The target is a DUF2442 domain-containing protein from Paracoccaceae.

Target sequence: MARETVVYSYDHITHLGTISLIPEGQGRYKVMISDENMGSYHSPQAAVYDVANDHLGTTPWNIDLSTLGIPEDLSEWNRKVFAVVKGLRPA

Starting nanobody, numbered sequentially along the chain: QVQLVESGGGSVQAGGSLRLSCAASGSISSNDLMAWFRQAPGKGREGVAVIGGLTAYSDAVKGRFTISQDNAKNTLYLQMNSLKPEDTAMYYCAAVLGLTDYEITSDDDYYKYWGQGTQVTVSS

The two are predicted to dock like this:
């Protein structure tokens, strides 16, 4: 049977805009805020932790992200299909 | 319409390396799905590597081959390391242009544009 793998992205909507966790291969994720790449993480859980606790350094919104009530639990983020990989192994 | 032209094939001893290039004569956007396929004599055509939003590889080449793209040059690459005699095949570049579909696939029916192929021969 053909192999099929679903790869997900995640986002969280705030009153300032959307924070996105975008796959970039090998299980890694980048954090995007206002089209700016805030860093690369070995897992989406690691990314969420840093986002929720304002561990990104200077961001385009220039506020303390920990004041926004961003969930530390990835299951509370919006999950979307980023890619379906058929017959191949995702990198 | 796009024309795809492969280059960089040749003969090499087992364990060697080659880099294949695929030049596109038309416009290629970041939303396009690009792939390398290969076909050995008497065998079916098989997907080797695909690049779109992510990269993906066949089991046979993962860890040894790397697909990449240079948007400025409209060029797709396949870096082939640790080559084995089993990698001997005609290698084809393929593309689907203008897709917004998130599917990354080794199904060759998905691909609309194809190059003429470049031969890779790996001797033991």

All structures and effects here come from comparing computed models, not from measurement.

Does L54I/Y102N favour or disfavour predicted binding?

Result: It does neither. In the binder's CDR2, Ile54 keeps leucine's packing on target Val7 and Phe82 but loses Pro23 and Glu24. In CDR3, Asn102 retains tyrosine's backbone hydrogen bond with target Val84 and adds contacts with Phe82 and Ala83. The starting design remains the template.

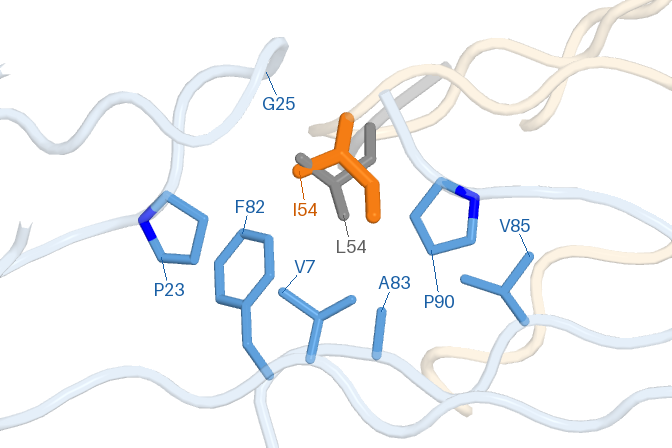
L54I near target Val7, Pro23 and Phe82, with the old side chain gray, the new one orange and target residues blue. Here and below, any dashes link polar atoms that lie close in one sampled model; the text counts only contacts that most of the models share.

Does A56G lose or gain predicted affinity relative to the template?

Result: It loses a great deal. Ala56 in CDR2 rests against target Leu88, whereas the glycine variant cannot be placed reliably. Removing the methyl group probably costs hydrophobic contact and loosens the backbone.

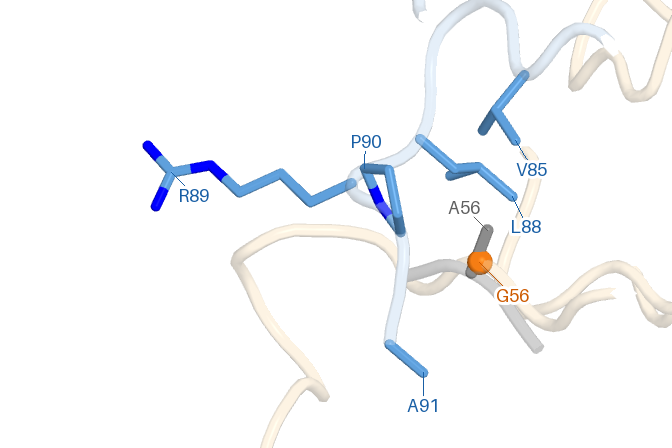
A56G beside target Val85, Leu88 and Arg89.

Is the predicted effect of L99T on affinity enhancing, neutral or detrimental?

Result: Enhancing, and this becomes the template. Neither leucine nor threonine at this CDR3 position touches the target consistently. Binder Ser106 gains a hydrogen bond to the backbone of target Gly87, so the benefit may be indirect, through the loop's shape.

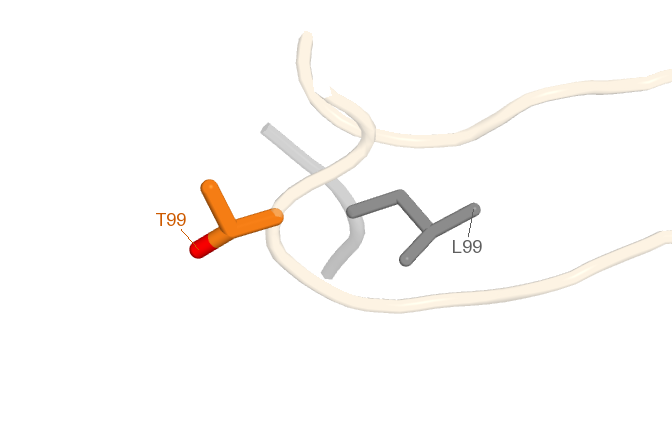
L99T, with no target residue near enough to be drawn.

Is Y57F predicted to favour or disfavour binding?

Result: Neither, so the template stays. Both aromatic residues in CDR2 pack against target Ala91 and bond backbone to backbone with Arg89, suggesting that the hydroxyl is dispensable.

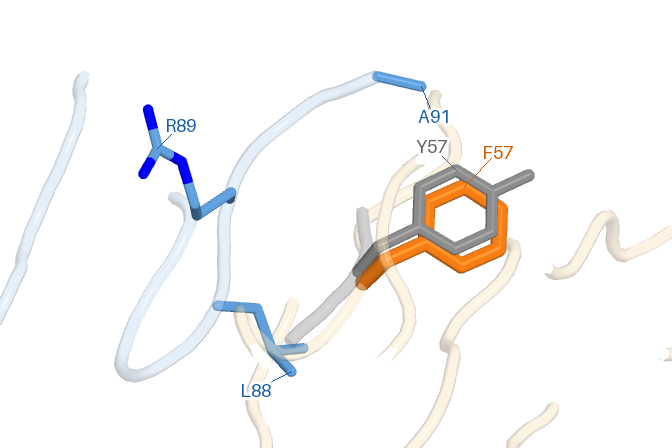
Y57F beside target Leu88, Arg89 and Ala91.

Would you expect L54F/Y102D to lose or gain affinity?

Result: It is predicted to lose heavily, and no dependable complex emerges. The binder's Leu54 had fitted against target Val7, Pro23, Glu24 and Phe82, and its Tyr102 against Val81. A rigid ring or a new charge could disturb these largely nonpolar contacts, but their effects cannot be separated.

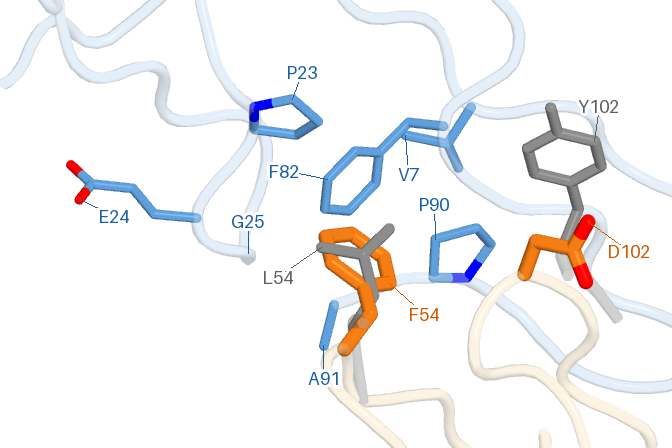
L54F/Y102D, with target Val7, Pro23 and Phe82.

How would you classify A56M/S58R for predicted affinity: enhancing, neutral or detrimental?

Result: Strongly detrimental, leaving the binding position uncertain. In the template's CDR2, Ala56 packs on target Leu88 and Ser58 only grazes it. Both replacements are much longer and may crowd this spot, and arginine also brings positive charge near target Arg89.

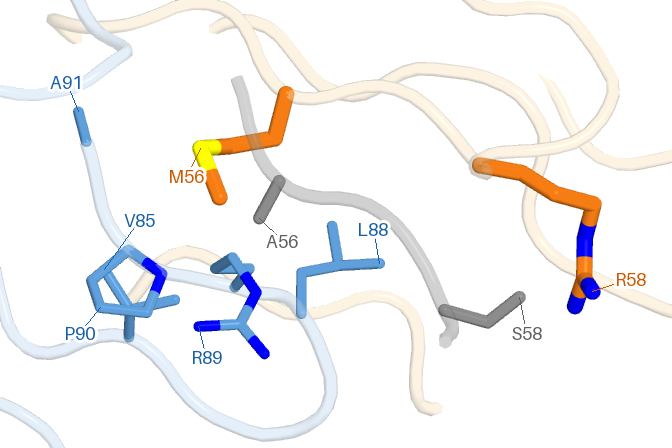
L56's neighbouring target residues Val85, Leu88 and Arg89 are drawn around A56M/S58R.

Does L54I/Y102E favour or disfavour binding in the model?

Result: It does neither. Binder Ile54 trades target Glu24 for Ala83, while Glu102 shifts from target Val81 to Phe82 and Ala83 and keeps the Val84 backbone bond. Negative charge at binder position 102 therefore seems tolerable.

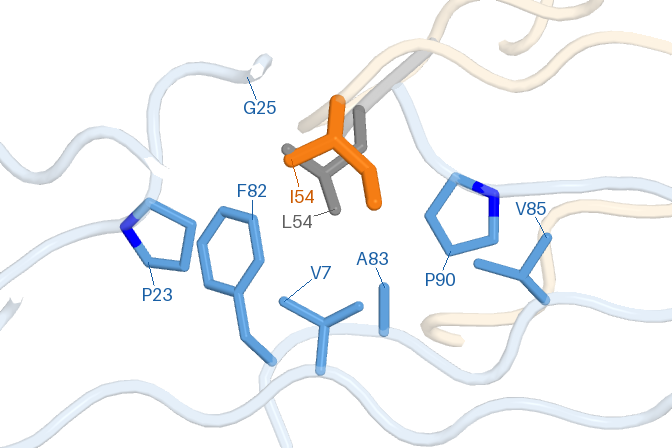
L54I among target Val7, Pro23, Phe82 and Ala83.

Is G53Y/Y102L expected to lose or gain affinity?

Result: It loses predicted affinity. In CDR2, Tyr53 packs against target Phe82, which glycine hardly reached. Binder Leu102 keeps the backbone bond to target Val84 but gives up Val81. Other variants lose that contact harmlessly, so the contacts do not explain the decline.

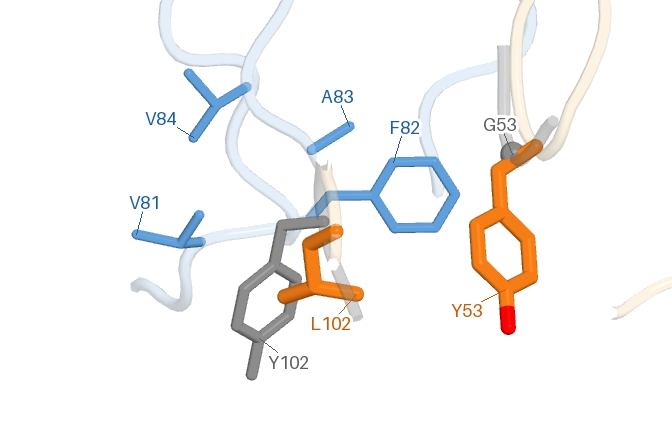
G53Y/Y102L beside target Val81, Phe82 and Val84.

Should E103D/I104F be enhancing, neutral or detrimental to modelled affinity?

Result: Detrimental. In CDR3, Glu103 forms a salt bridge with target Lys86, which the shorter aspartate apparently cannot reach. Binder Phe104 adds packing on target Ala83 but loses isoleucine's backbone bond with Val84, and binder Ser106 lets go of target Gly87. Either mutation could be responsible.

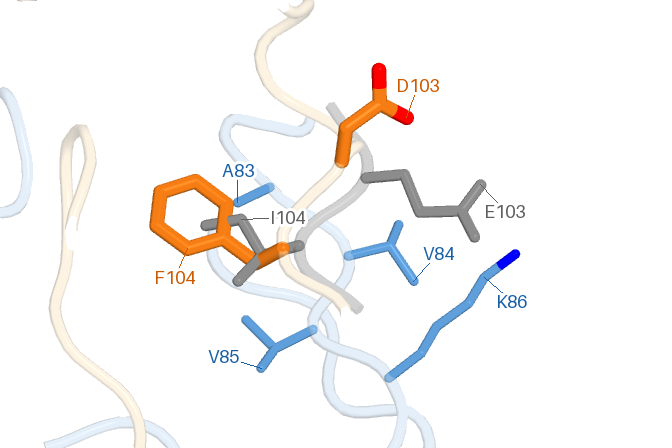
E103D/I104F along target Ala83, Val84, Val85 and Lys86.

Will D59S/S106N favour or disfavour predicted binding?

Result: Neither. In CDR2, Ser59 forfeits aspartate's salt bridges with target Arg3 and Arg89. In CDR3, Asn106 preserves serine's hydrogen bonds to target Lys86 and Gly87 and adds packing on Gly87. The salt bridges may matter little, or the changes may cancel.

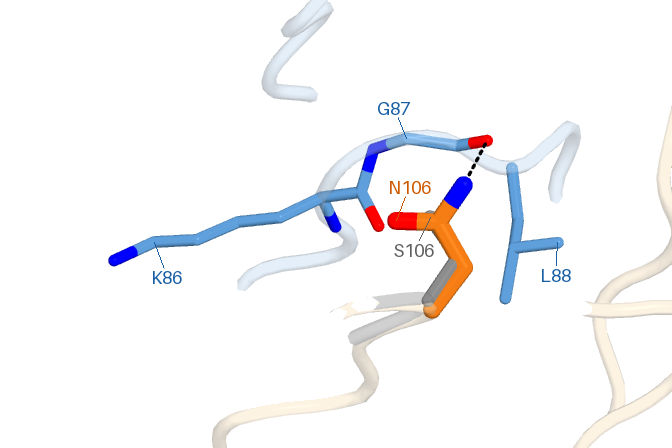
S106N beside target Lys86, Gly87 and Leu88.

Compared with the template, does L54E/A56I lose or gain predicted affinity?

Result: It loses greatly, and the model finds no convincing arrangement. Glutamate replaces a binder leucine that lay against hydrophobic target Val7 and Phe82, and near acidic Glu24. Isoleucine adds branched bulk where alanine met target Leu88. Either could spoil the fit.

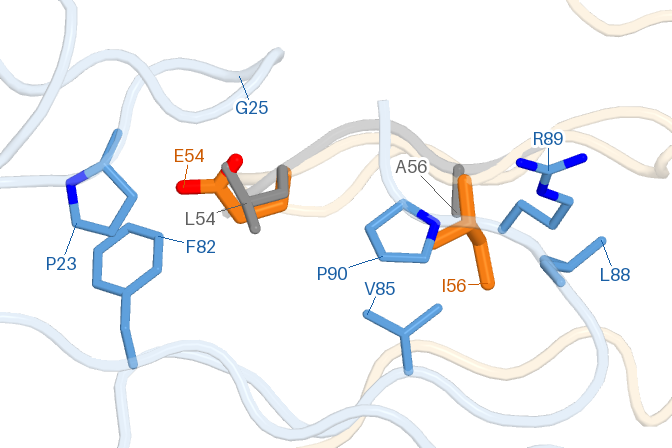
L54E/A56I overlaid on the template's pose, with target Pro23, Phe82 and Leu88.

Now that the template carries L99T, is L54I/Y102N enhancing, neutral or detrimental to predicted affinity?

Result: Neutral. Binder Ile54 exchanges target Glu24 for Ala83. Binder Asn102 packs on target Phe82, hydrogen-bonds to the Val81 backbone and keeps the Val84 bond. These rearranged contacts seem to be worth about as much as the old ones.

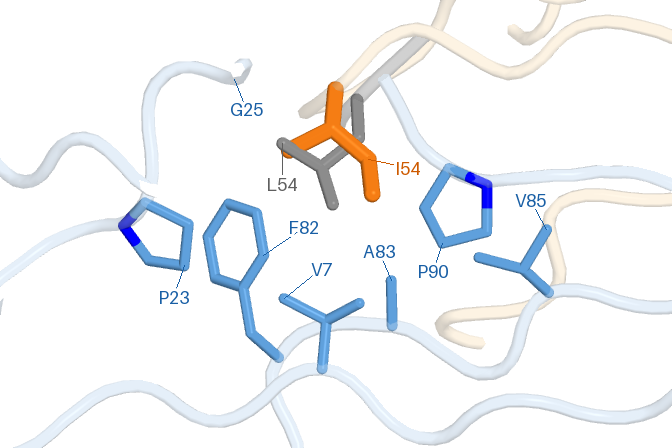
L54I near target Val7, Pro23, Phe82 and Ala83.

Does the model suggest that L54Y/T55V favours or disfavours binding?

Result: It favours binding, and both mutations join the template. Binder Tyr54 keeps target Val7, Pro23 and Phe82, drops Glu24, and reaches Gly25, Ala83 and Pro90. It also hydrogen-bonds to the backbones of Gly25 and Ala91. Next to it, Val55 retains threonine's backbone bond with target Ala91 and adds packing there. Tyrosine's hydroxyl may supply an anchor that phenylalanine lacked, although neither mutation is tested alone.

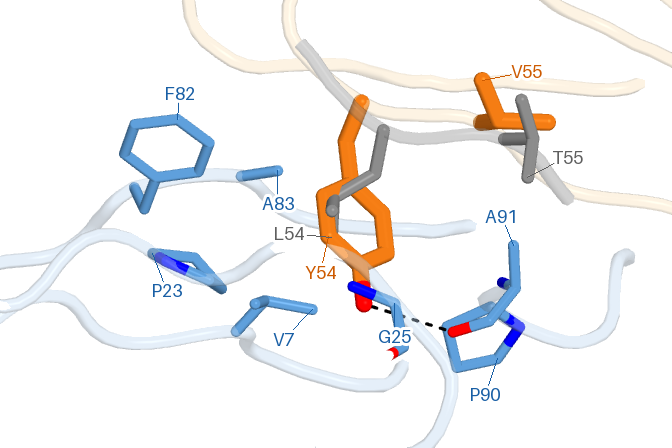
L54Y/T55V with target Val7, Pro23, Gly25, Phe82, Pro90 and Ala91.

Is a loss or a gain of affinity predicted for G53V/I104L?

Result: A gain, and the pair is carried forward. Binder Val53 only brushes target Phe82 and Ala83. Like isoleucine, binder Leu104 packs on target Val85 and forms backbone bonds with Val84 and Lys86. Meanwhile, binder Tyr54 loses target Ala83 and binder Tyr102 loses Val81. The contacts offer no clear reason for the improvement.

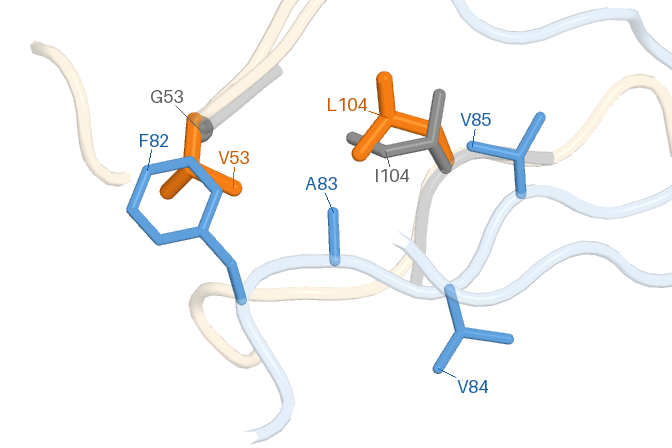
G53V/I104L beside target Phe82, Ala83, Val84 and Val85.

Which describes the predicted effect of V50D/S106I on affinity: enhancing, neutral or detrimental?

Result: Severely detrimental, with no trustworthy model of the complex. The binder's Val50 in CDR2 and Ser106 in CDR3 both pack against target Leu88. Aspartate would put a charge against that hydrophobic side chain, while isoleucine lacks a polar group for the nearby Lys86 and Gly87 backbone. Both are plausible causes.

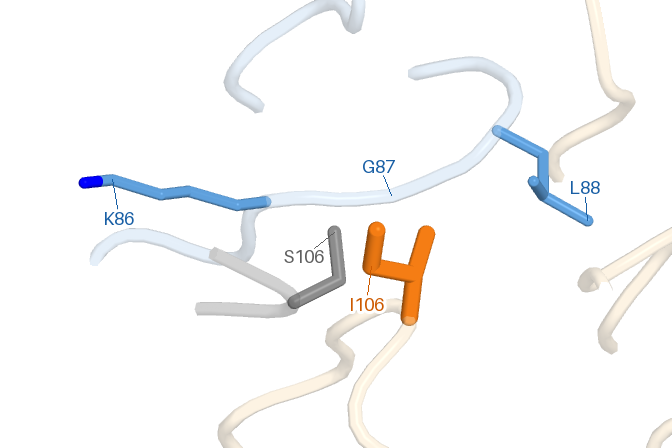
S106I beside target Lys86, Gly87 and Leu88.

Is L104D/S106H expected to favour or disfavour binding?

Result: It strongly disfavours predicted binding, and the nanobody's placement becomes unclear. Aspartate replaces the binder leucine that covered target Val85 with a charged group. Histidine may be too bulky where serine nestled against target Gly87 and Leu88.

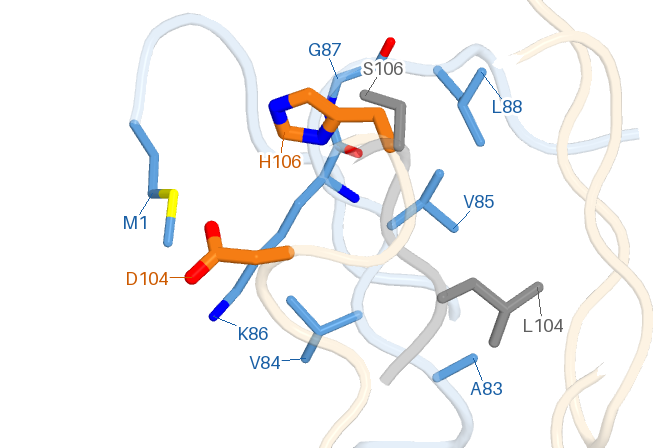
L104D/S106H overlaid on the template's pose, with target Val85, Lys86, Gly87 and Leu88.

Does L104F on its own lose or gain predicted affinity?

Result: It loses a lot. Binder Phe104 keeps the backbone bonds with target Val84 and Lys86, still packs on Val85, and even adds Ala83. The contacts do not account for the drop, but both variants with phenylalanine here fare poorly, suggesting that the ring fits badly.

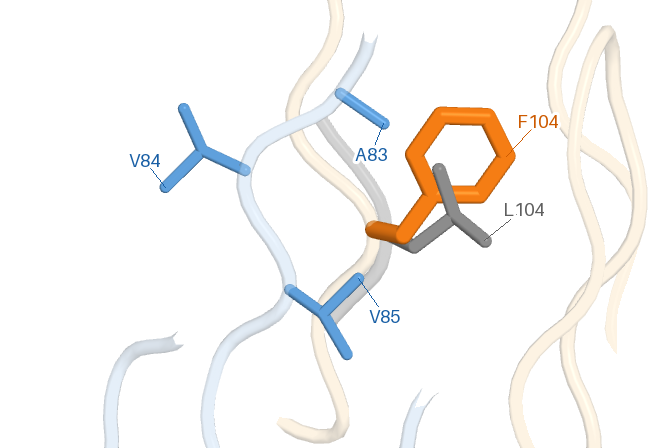
L104F beside target Ala83, Val84 and Val85.

Is Y102F enhancing, neutral or detrimental to computed affinity?

Result: Neutral, so the template is unchanged. Either binder residue holds target Val84 through its backbone, which needs no side-chain hydroxyl.

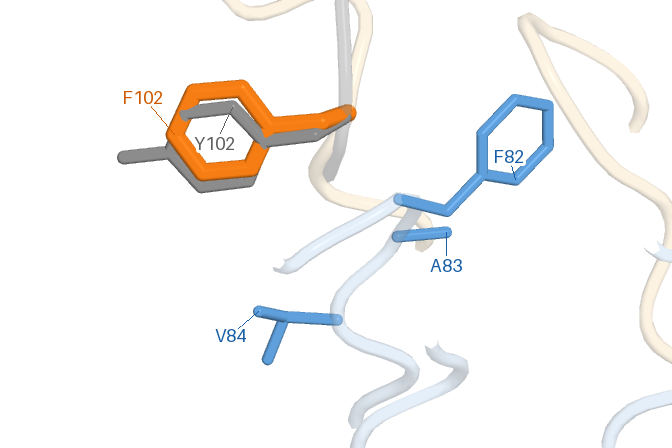
Y102F near target Phe82, Ala83 and Val84.

The best design overall is G53V/L54Y/T55V/L99T/I104L. It is predicted to bind far better than the starting nanobody, with moderate confidence in the modelled interface.

Final sequence: QVQLVESGGGSVQAGGSLRLSCAASGSISSNDLMAWFRQAPGKGREGVAVIGVYVAYSDAVKGRFTISQDNAKNTLYLQMNSLKPEDTAMYYCAAVLGTTDYELTSDDDYYKYWGQGTQVTVSS

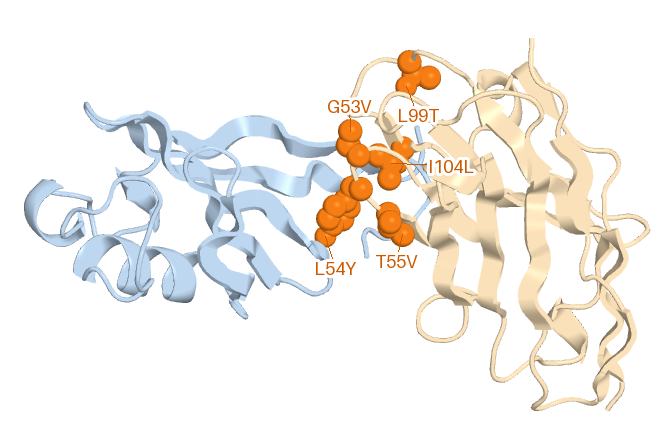
The final complex, with the target pale blue, the binder pale orange and the mutated side chains as orange spheres.

The predictions favour a binder that follows the target's backbone from Val84 to Ala91. CDR3 positions 102, 104 and 106 pair with target Val84 and Lys86, while CDR2 positions 55 and 57 pair with Ala91 and Arg89. Around those bonds, the preferred binder has Tyr54 spanning target Val7, Pro23, Gly25 and Phe82, an aliphatic residue at 104 against Val85, and compact Val50 and Ala56 against Leu88. It also keeps Glu103 within reach of target Lys86, a small polar residue at 106, and threonine at 99, away from the interface.

Binder position 102 tolerates several side chains, and position 57 does not seem to need its hydroxyl. The clearest things to avoid are glycine at 56 and phenylalanine at 104. On the weaker evidence of paired mutations, the predictions also discourage bulky residues at 53, 56 and 106, and negative charges at 50, 54 and 104, which face hydrophobic parts of the target.